Side-chain swaps in a minibinder against a bacterial Roadblock/LAMTOR2 protein

The starting design was a helical minibinder of 94 residues, and its target was a bacterial Roadblock/LAMTOR2 domain-containing protein. All structures and binding outcomes described here were computed, not measured.

Target sequence: MLPEALLDRIFQLSPRVRYAAVRVGTQLWVRQREGIANASAAETDRFEELLVNPALLTLVTQRGAIDCGGARCLLVRYGQCFQFVRAWADGHVSVALDPAADVIGLAGQLDGLLEGMAS

Starting design: HLSEEERLQIGYDLAMDAQKELKKEVISGKLSDKEIREAESLFTLAAQAIAYVNQKRAGIDASKQLEFIKEHVAKSGLEKNEEFLNEFLKAVNN

Backbone model:
């Protein structure tokens, strides 16, 4: 599936999706919902998706491999949002959610979506 | 002679400084695909090094974290990662 089509599906899951990114190798597709307060800058998105999120996934994957059955995803509460991050294809997907979102429910929907498309 | 805490702080600062520089480079938008892959690898290595320092400061066994660091460097085959690891280990062990 093309990253743009995956972004369409992610944003269709909920109006609470503020931002999503798909990273494949060094290529990055970013989409942000229009009109949101405190929207991120493109430079900040590059730092987050190319450096921060890959490092976080590496650390939790290593920890999970010891005795937790591996890593599935990350859910991070920032002051302005929840962020879902999961390895997918040759990269990862990250999704910023409004704090009022049903985060656990949406994480399950994101897992199902990404699992169905990984093959 | 430096105390353990002073050595750990030097190692922490080396890792944080590397991450600061890599952030600037990636944000510039001027890196090639190869340079981005290398920056990602070194940034991750620096994060692993910080985790090692945190475990040592907490008084817990950090040997598994050191194993992860060495595996990352070996898999990468990158000279910059080997140079960072050597400098980091000199700082925290001396």
């Amino acid at each position: 599936m093309l990253p743009e089509a995956l972004l369409d599906r992610i944003f269709q899951l909920s109006p609470r999706v503020r931002y999503a990114a798909v990273r494949v190798g060094t290529q990055l597709w970013v989409r942000q919902r229009e009109g949101i307060a405190n929207a991120s800058a493109a430079e900040t998105d590059r730092f987050e998706e190319l450096l921060v999120n890959p490092a976080l996934l590496t650390l939790v994957t290593q920890r999970g491999a010891i005795d937790c059955g591996g890593a599935r995803c990350l859910l991070v509460r920032y002051g302005q949002c929840f962020q879902f991050v999961r390895a997918w294809a040759d990269g990862h997907v990250s999704v910023a959610l409004d704090p009022a979102a049903d985060v656990i429910g949406l994480a399950g929907q994101l897992d199902g979506l990404l699992e169905g498309m990984a093959s | 002679h430096l105390s353990e805490e002073e050595r750990l702080q030097i190692g922490y600062d080396l890792a944080m400084d590397a991450q600061k520089e890599l952030k600037k480079e990636v944000i510039s938008g001027k890196l090639s695909d190869k340079e981005i892959r290398e920056a990602e690898s070194l940034f991750t290595l620096a994060a692993q090094a910080i985790a090692y320092v945190n475990q040592k400061r907490a008084g817990i066994d950090a040997s598994k974290q050191l194993e992860f660091i060495k595996e990352h460097v070996a898999k990468s085959g990158l000279e910059k990662n080997e140079e960072f690891l050597n400098e980091f280990l000199k700082a925290v062990n001396n």

The binder sat across a hydrophobic patch on the target's helices. At the centre, Phe43 of binder helix 2 lay against target Phe47, Leu51, Val52 and Ala55. From helix 1, Lys23 and Ile27 flanked target Phe47, while Val26 touched target Arg46, Leu50 and Leu51.

Along binder helix 2, Asp33 and Ile36 met the target's loop residue Thr26, Glu40 rested on target Pro54, Thr44 covered target Ala55 and Thr58, and Gln48 hydrogen-bonded to target Gln62. Phe68 of helix 3 lay over target Gln62 and Ile66. Below, residues belong to the binder unless marked as the target's, and "the parent" means the best design at that point.

1. The Glu40→Ala/Phe43→Tyr/Phe68→Asp change seemed to hurt predicted binding. Ala40 no longer rested on target Pro54, Tyr43 kept the central patch except for target Val52, and Asp68 lost target Ile66. Trading a ring for a carboxylate beside an isoleucine was a plausible cost, though the swaps could not be judged separately.

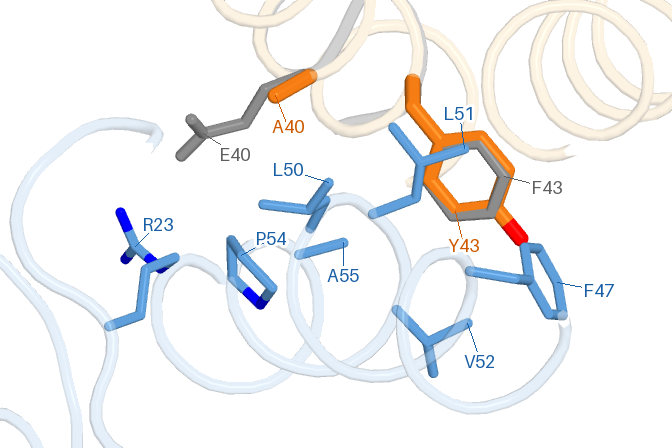
Phe43→Tyr and Glu40→Ala near target Phe47, Leu51, Val52 and Pro54, with old side chains gray, new ones orange and target residues blue. Dashes in these pictures mark polar contacts in a single prediction; the discussion ignores those that don't recur across predictions.

2. The Ala39→Ser/Phe43→Leu variant was predicted to be a much weaker binder than the parent. It could not be placed reliably on the target. Ala39 had only grazed target Leu51, whereas Phe43 had covered the central patch, so removal of the broad aromatic ring was the likelier cause.

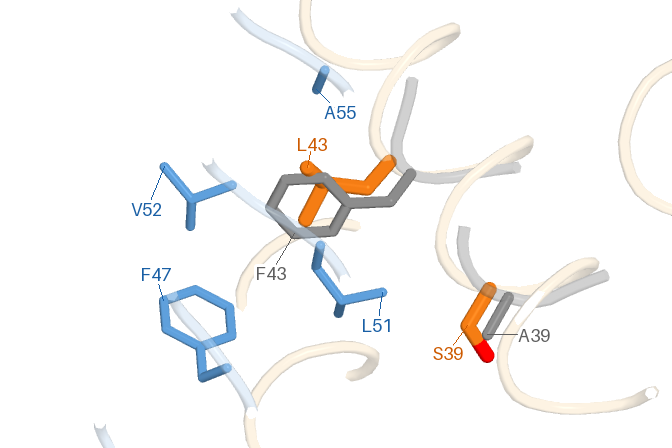
Phe43→Leu and Ala39→Ser beside target Phe47, Leu51, Val52 and Ala55.

3. Ala39→Gln/Gln48→Ser yielded a far looser binder in the prediction. Gln39 remained marginal at target Leu51, and the short Ser48 lost the hydrogen bond to target Gln62. Gln65 bonded to that residue instead, while Val26 lost its packing against target Arg46. The replacement bond apparently did not make up for the other changes.

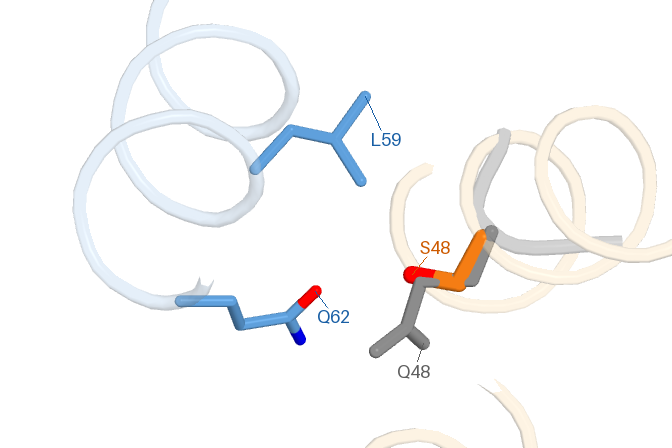
Gln48→Ser with target Leu59 and Gln62.

4. The Asp33→Glu/Ile36→Ala/Glu40→Asp change appeared to hurt modelled binding badly. In the parent, Asp33 and Ile36 had held target Thr26, and Glu40 had reached target Pro54. Shortening the side chains at 36 and 40 may have removed support for helix 2, but no dependable arrangement emerged in which to check this.

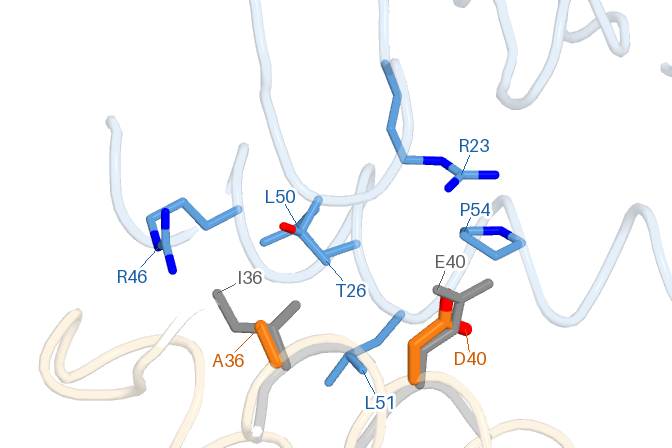
Glu40→Asp and Ile36→Ala near target Thr26, Leu50 and Pro54.

5. Built from the parent, Ala47→Gly/Gln48→Asp was computed to be the weaker binder. Asp48 still hydrogen-bonded to target Gln62, while Gly47 gave up alanine's light touch on target Ala55 and Leu59. The contacts changed little, so the cost may have lain in helix 2 itself, since glycine and aspartate both favor helices less than the residues they replaced.

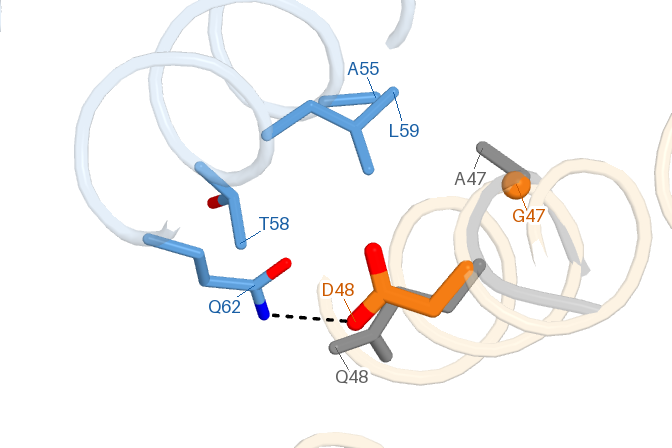
Gln48→Asp and Ala47→Gly facing target Ala55, Thr58, Leu59 and Gln62.

6. Applying Ile27→Phe/Phe68→His gave a much looser predicted binder. Phe27 kept the contacts with target Glu43 and Phe47, but neighbouring Val26 lost target Leu50 and its backbone hydrogen bond to target Arg46. The more polar His68 retained target Gln62 but not Ile66. Poorer hydrophobic cover at both ends of the site was a reasonable explanation.

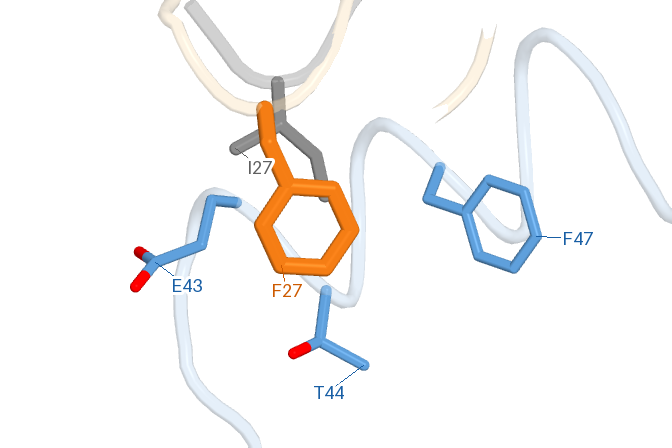
Ile27→Phe beside target Glu43, Thr44 and Phe47.

7. The Val26→Arg/Glu40→Asp/Ala47→Ile change looked very harmful to predicted binding. The binder's position became uncertain, leaving only the old contacts to reason from. Arginine brought a positive charge to a position that had faced target Arg46, Leu50 and Leu51, probably a poor match, although the other swaps may have contributed.

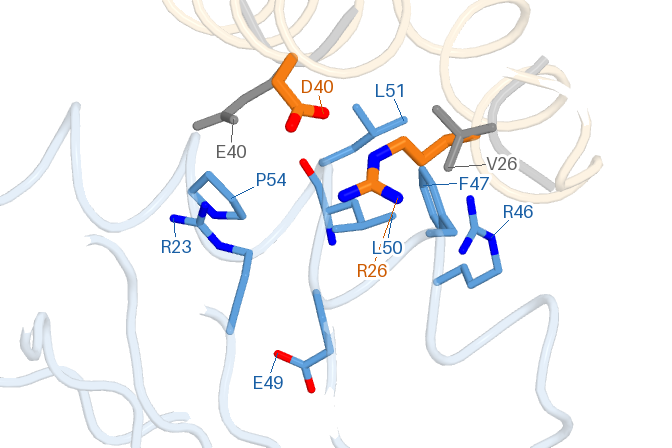
Val26→Arg and Glu40→Asp, laid onto the parent's pose, near target Arg46, Leu50, Leu51 and Pro54.

8. The Ile27→Leu/Phe43→Gln/Phe68→Tyr variant was expected to bind far more weakly than the parent. No trustworthy complex was obtained. The swaps at 27 and 68 were fairly conservative, so suspicion fell on Gln43, which offered a polar amide where a ring had met target Phe47, Leu51 and Val52.

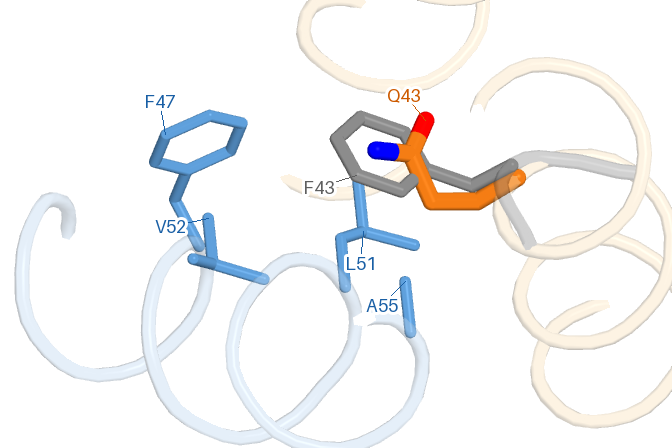
Phe43→Gln with target Phe47, Leu51, Val52 and Ala55.

9. Leu22→Met/Lys23→Leu/Val26→Leu produced a far looser binder by computation. The original residues had faced the region around target Phe47 and Leu51, and the variant had no well-defined placement. Contacts could not explain the loss, but hydrophobic character alone was evidently not enough on this face of helix 1.

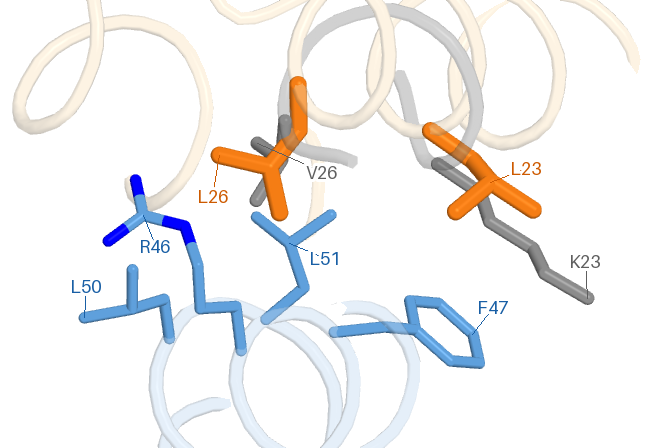
Val26→Leu and Lys23→Leu near target Arg46, Phe47, Leu50 and Leu51.

10. The Glu40→Phe/Phe68→Tyr change seemed to hurt predicted affinity severely. Phe40 left target Pro54 and only brushed target Arg23, Leu50 and Leu51. Tyr68 gained a hydrogen bond to the backbone of target Gln62 but lost target Ile66, and Gln48 lost its own bond to target Gln62. Neither new ring appeared to replace what had been given up.

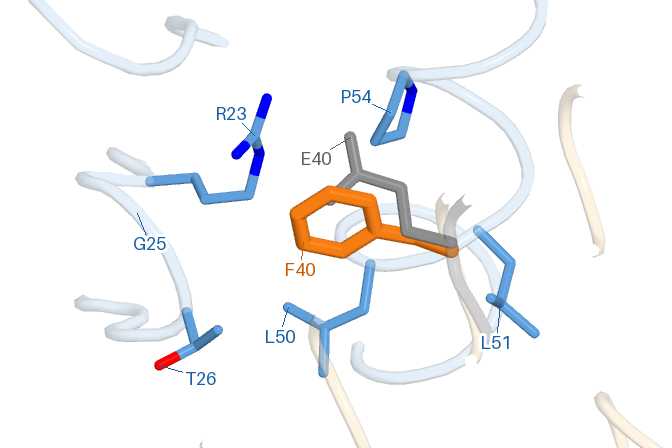
Glu40→Phe among target Arg23, Leu50, Leu51 and Pro54.

11. The Asp33→Glu/Glu40→Asn/Ala47→Val variant was modelled as weaker than the parent. Glu33 hydrogen-bonded to target Gln27 in place of Thr26, Asn40 traded target Pro54 for a bond to the backbone of target Leu50, and Val47 settled against target Ala55 and Leu59. Phe43, however, lost target Val52, so the new contacts may have come at the expense of the central fit.

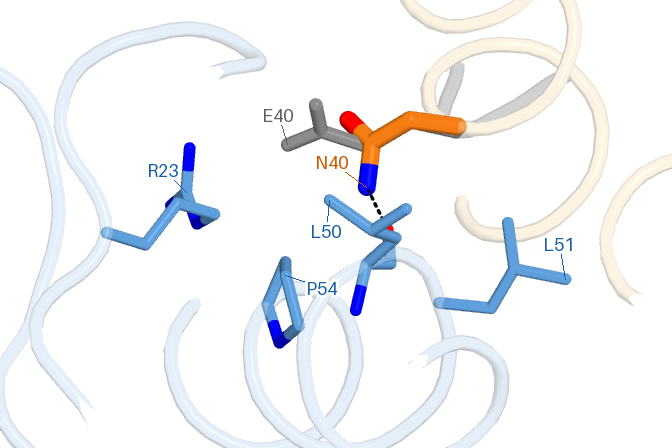
Glu40→Asn with target Arg23, Leu50, Leu51 and Pro54.

12. Ile36→Leu/Lys64→Tyr yielded a binder predicted to be about equivalent to the parent. Leu36 touched target Thr26 as isoleucine had, and Tyr64 leaned on target Ile66, which lysine had scarcely reached. These peripheral positions seemed tolerant, and the swaps were not kept.

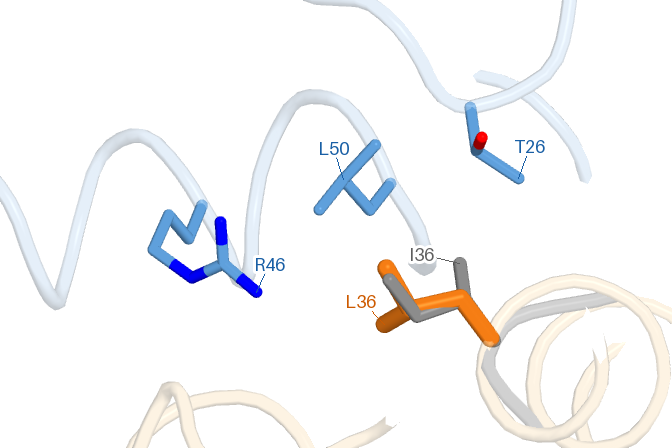
Ile36→Leu near target Thr26, Arg46 and Leu50.

13. The Asp33→Asn/Arg37→Lys/Phe68→Val change appeared to reduce computed binding. Asn33 kept the hydrogen bond to target Thr26, and both it and Lys37 packed there. The small Val68, however, lost target Ile66 and hardly reached target Gln62, whose bond with Gln48 also disappeared. Those losses probably outweighed the closer fit at the loop.

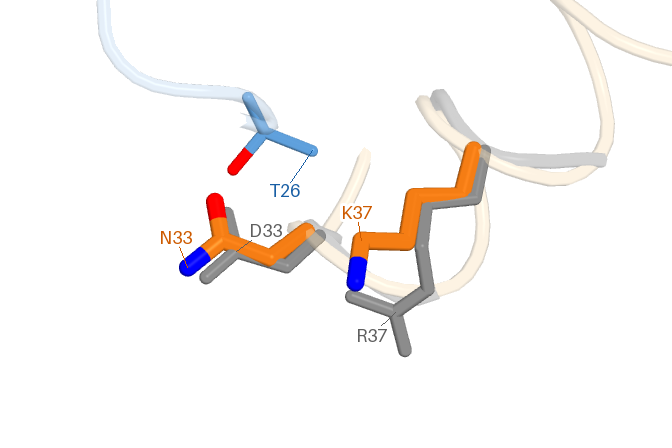
Asp33→Asn and Arg37→Lys around target Thr26.

14. The Lys23→Met/Val26→Ala variant came out as the weaker binder in the prediction. Met23 stayed on target Phe47, although Ile27 slipped off it. Ala26 touched target Phe47 and Leu51 but no longer Arg46 or Leu50, suggesting that a methyl group was too small to span this surface.

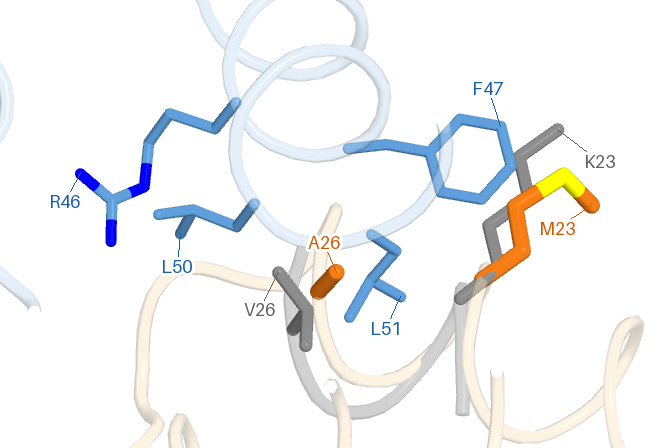
Val26→Ala and Lys23→Met beside target Arg46, Phe47, Leu50 and Leu51.

15. Glu40→Gln/Phe43→Tyr yielded a tighter predicted binder, which became the parent. Gln40 exchanged packing on target Pro54 for a hydrogen bond to the backbone of target Leu50. An amide can donate to a backbone carbonyl, which a charged carboxylate cannot. Tyr43 preserved the ring's contacts, including target Val52. Variant 1 had carried Tyr43 and variant 11 a similar bond, but both had lost that valine contact, so the benefit may have required the new bond and an intact centre together.

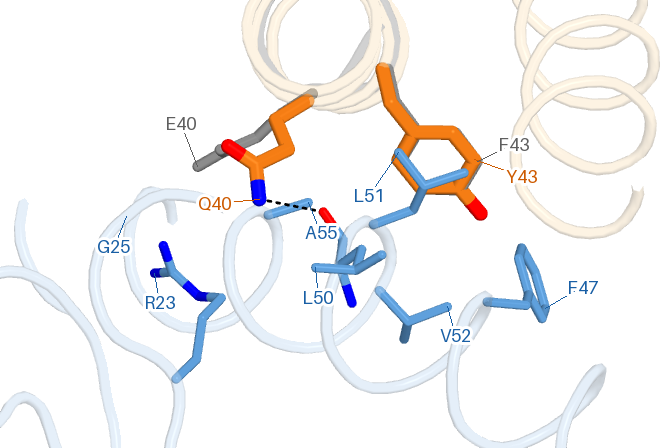
Phe43→Tyr and Glu40→Gln with target Phe47, Leu50, Leu51, Val52 and Ala55.

16. The Lys23→Gln/Gln40→His/Phe68→Thr change seemed to damage predicted binding greatly. The variant found no convincing position on the target. It had given up both the amide that bonded to target Leu50 and the ring that covered target Ile66, and either loss, or the swap beside target Phe47, could have mattered.

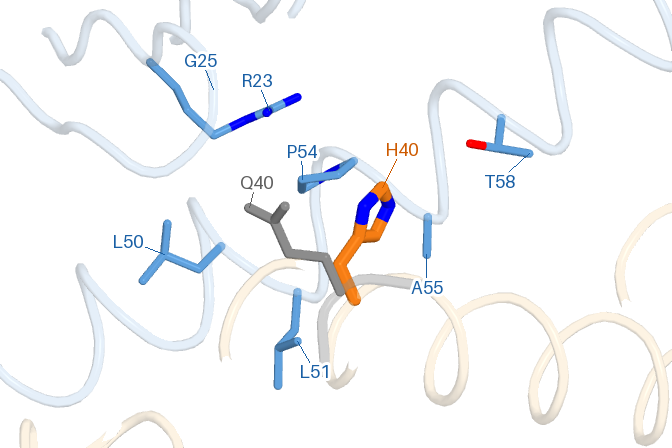
Gln40→His near target Gly25, Leu50, Leu51 and Pro54.

17. The Leu14→Ile/Val26→Phe/Arg37→Glu variant was computed to be the stronger binder, and all its swaps were carried forward. Phe26 lacked the backbone hydrogen bond to target Arg46 but spread over target Arg46, Phe47, Leu50 and Leu51. Gln40 gained target Leu51, while Ile27 lost target Phe47 and Ile36 lost target Leu50. Position 14 made no lasting contact, and Glu37 drew back from target Thr26, so the wider aromatic cover was the likeliest source of the gain, though it was not tested alone.

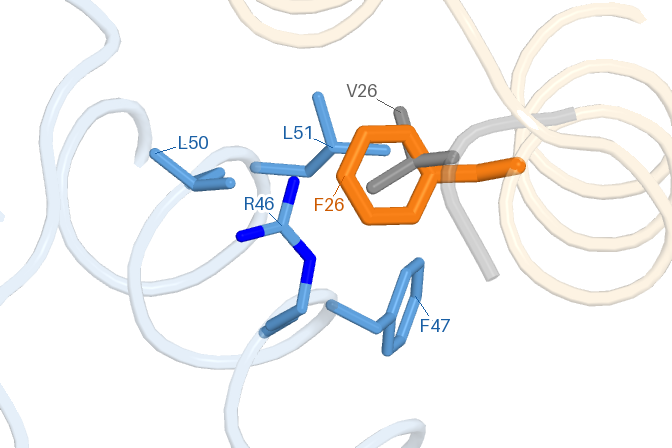
Val26→Phe against target Arg46, Phe47, Leu50 and Leu51.

18. Ile27→Leu/Glu82→Lys/Asn94→Leu gave a tighter modelled binder and supplied the next parent. Leu27 reached target Glu43, whereas the parent's Ile27 had no persistent contact, and Gln40 lost its packing on target Leu51. Leucine's different branching may have suited the space beside Phe26. Positions 82 and 94 did not engage the target before or after, but indirect effects could not be excluded.

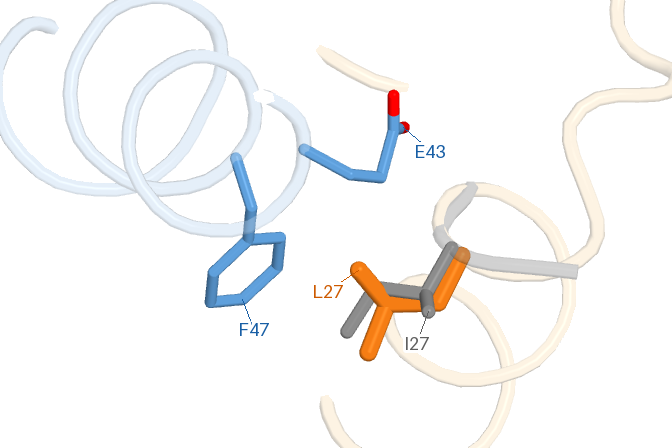
Ile27→Leu beside target Glu43 and Phe47.

19. The Leu22→Phe/Gln40→Asp/Tyr43→Val change appeared to hurt expected binding sharply, and the parent was retained. The complex could not be modelled with confidence. Aspartate could not donate the hydrogen bonds that Gln40 had made to the backbone of target Gly25 and Leu50, and valine offered the central patch much less surface than tyrosine. Both were plausible causes, as was added bulk at 22, near target Leu51.

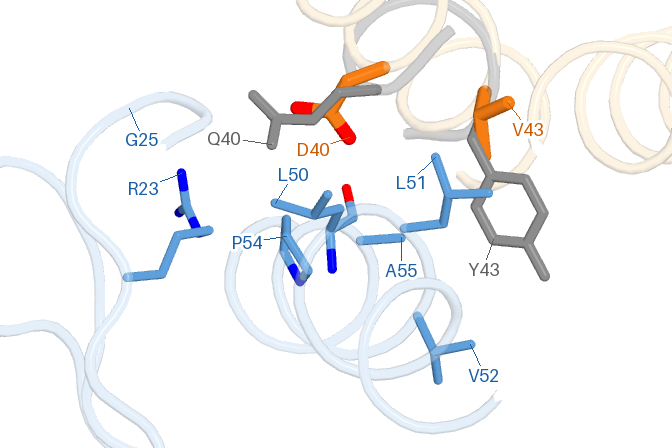
Gln40→Asp and Tyr43→Val near target Gly25, Leu50, Leu51, Val52 and Ala55.

The best design overall was variant 18, which had a confidently modelled interface and was predicted to bind far better than the start. It carried Leu14→Ile/Val26→Phe/Ile27→Leu/Arg37→Glu/Glu40→Gln/Phe43→Tyr/Glu82→Lys/Asn94→Leu.

Final design: HLSEEERLQIGYDIAMDAQKELKKEFLSGKLSDKEIEEAQSLYTLAAQAIAYVNQKRAGIDASKQLEFIKEHVAKSGLEKNKEFLNEFLKAVNL

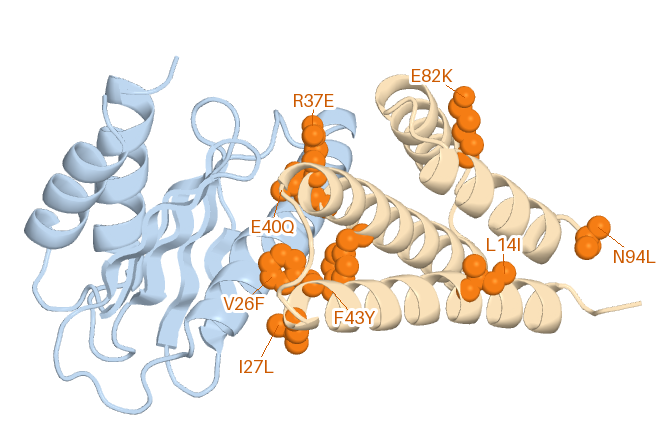
The whole final complex, with the target pale blue, the binder pale orange and side chains that differ from the start as orange spheres.

Against this target, the predictions favored aromatic cover of the hydrophobic patch formed by target Phe47, Leu50, Leu51, Val52 and Ala55, supplied by phenylalanine at binder position 26 and tyrosine or phenylalanine at 43. Beside those rings they favored glutamine at 40, whose amide reached the target backbone at Gly25 and Leu50, and leucine at 27, against target Glu43. At the other end, they favored keeping Gln48 bonded to target Gln62 and Phe68 over target Ile66. Lys23, Ile36, Thr44 and Lys64 completed the interface.

The predictions disfavored variants with a non-aromatic residue at 43, with alanine, leucine or arginine at 26, with a shorter residue at 48, or with any tested replacement of Phe68. At 40, every replacement tried other than glutamine appeared only in variants predicted to be weaker. Because swaps always came in groups, these preferences remained inferences, but added contacts at the rim did not appear to compensate for lost hydrophobic packing.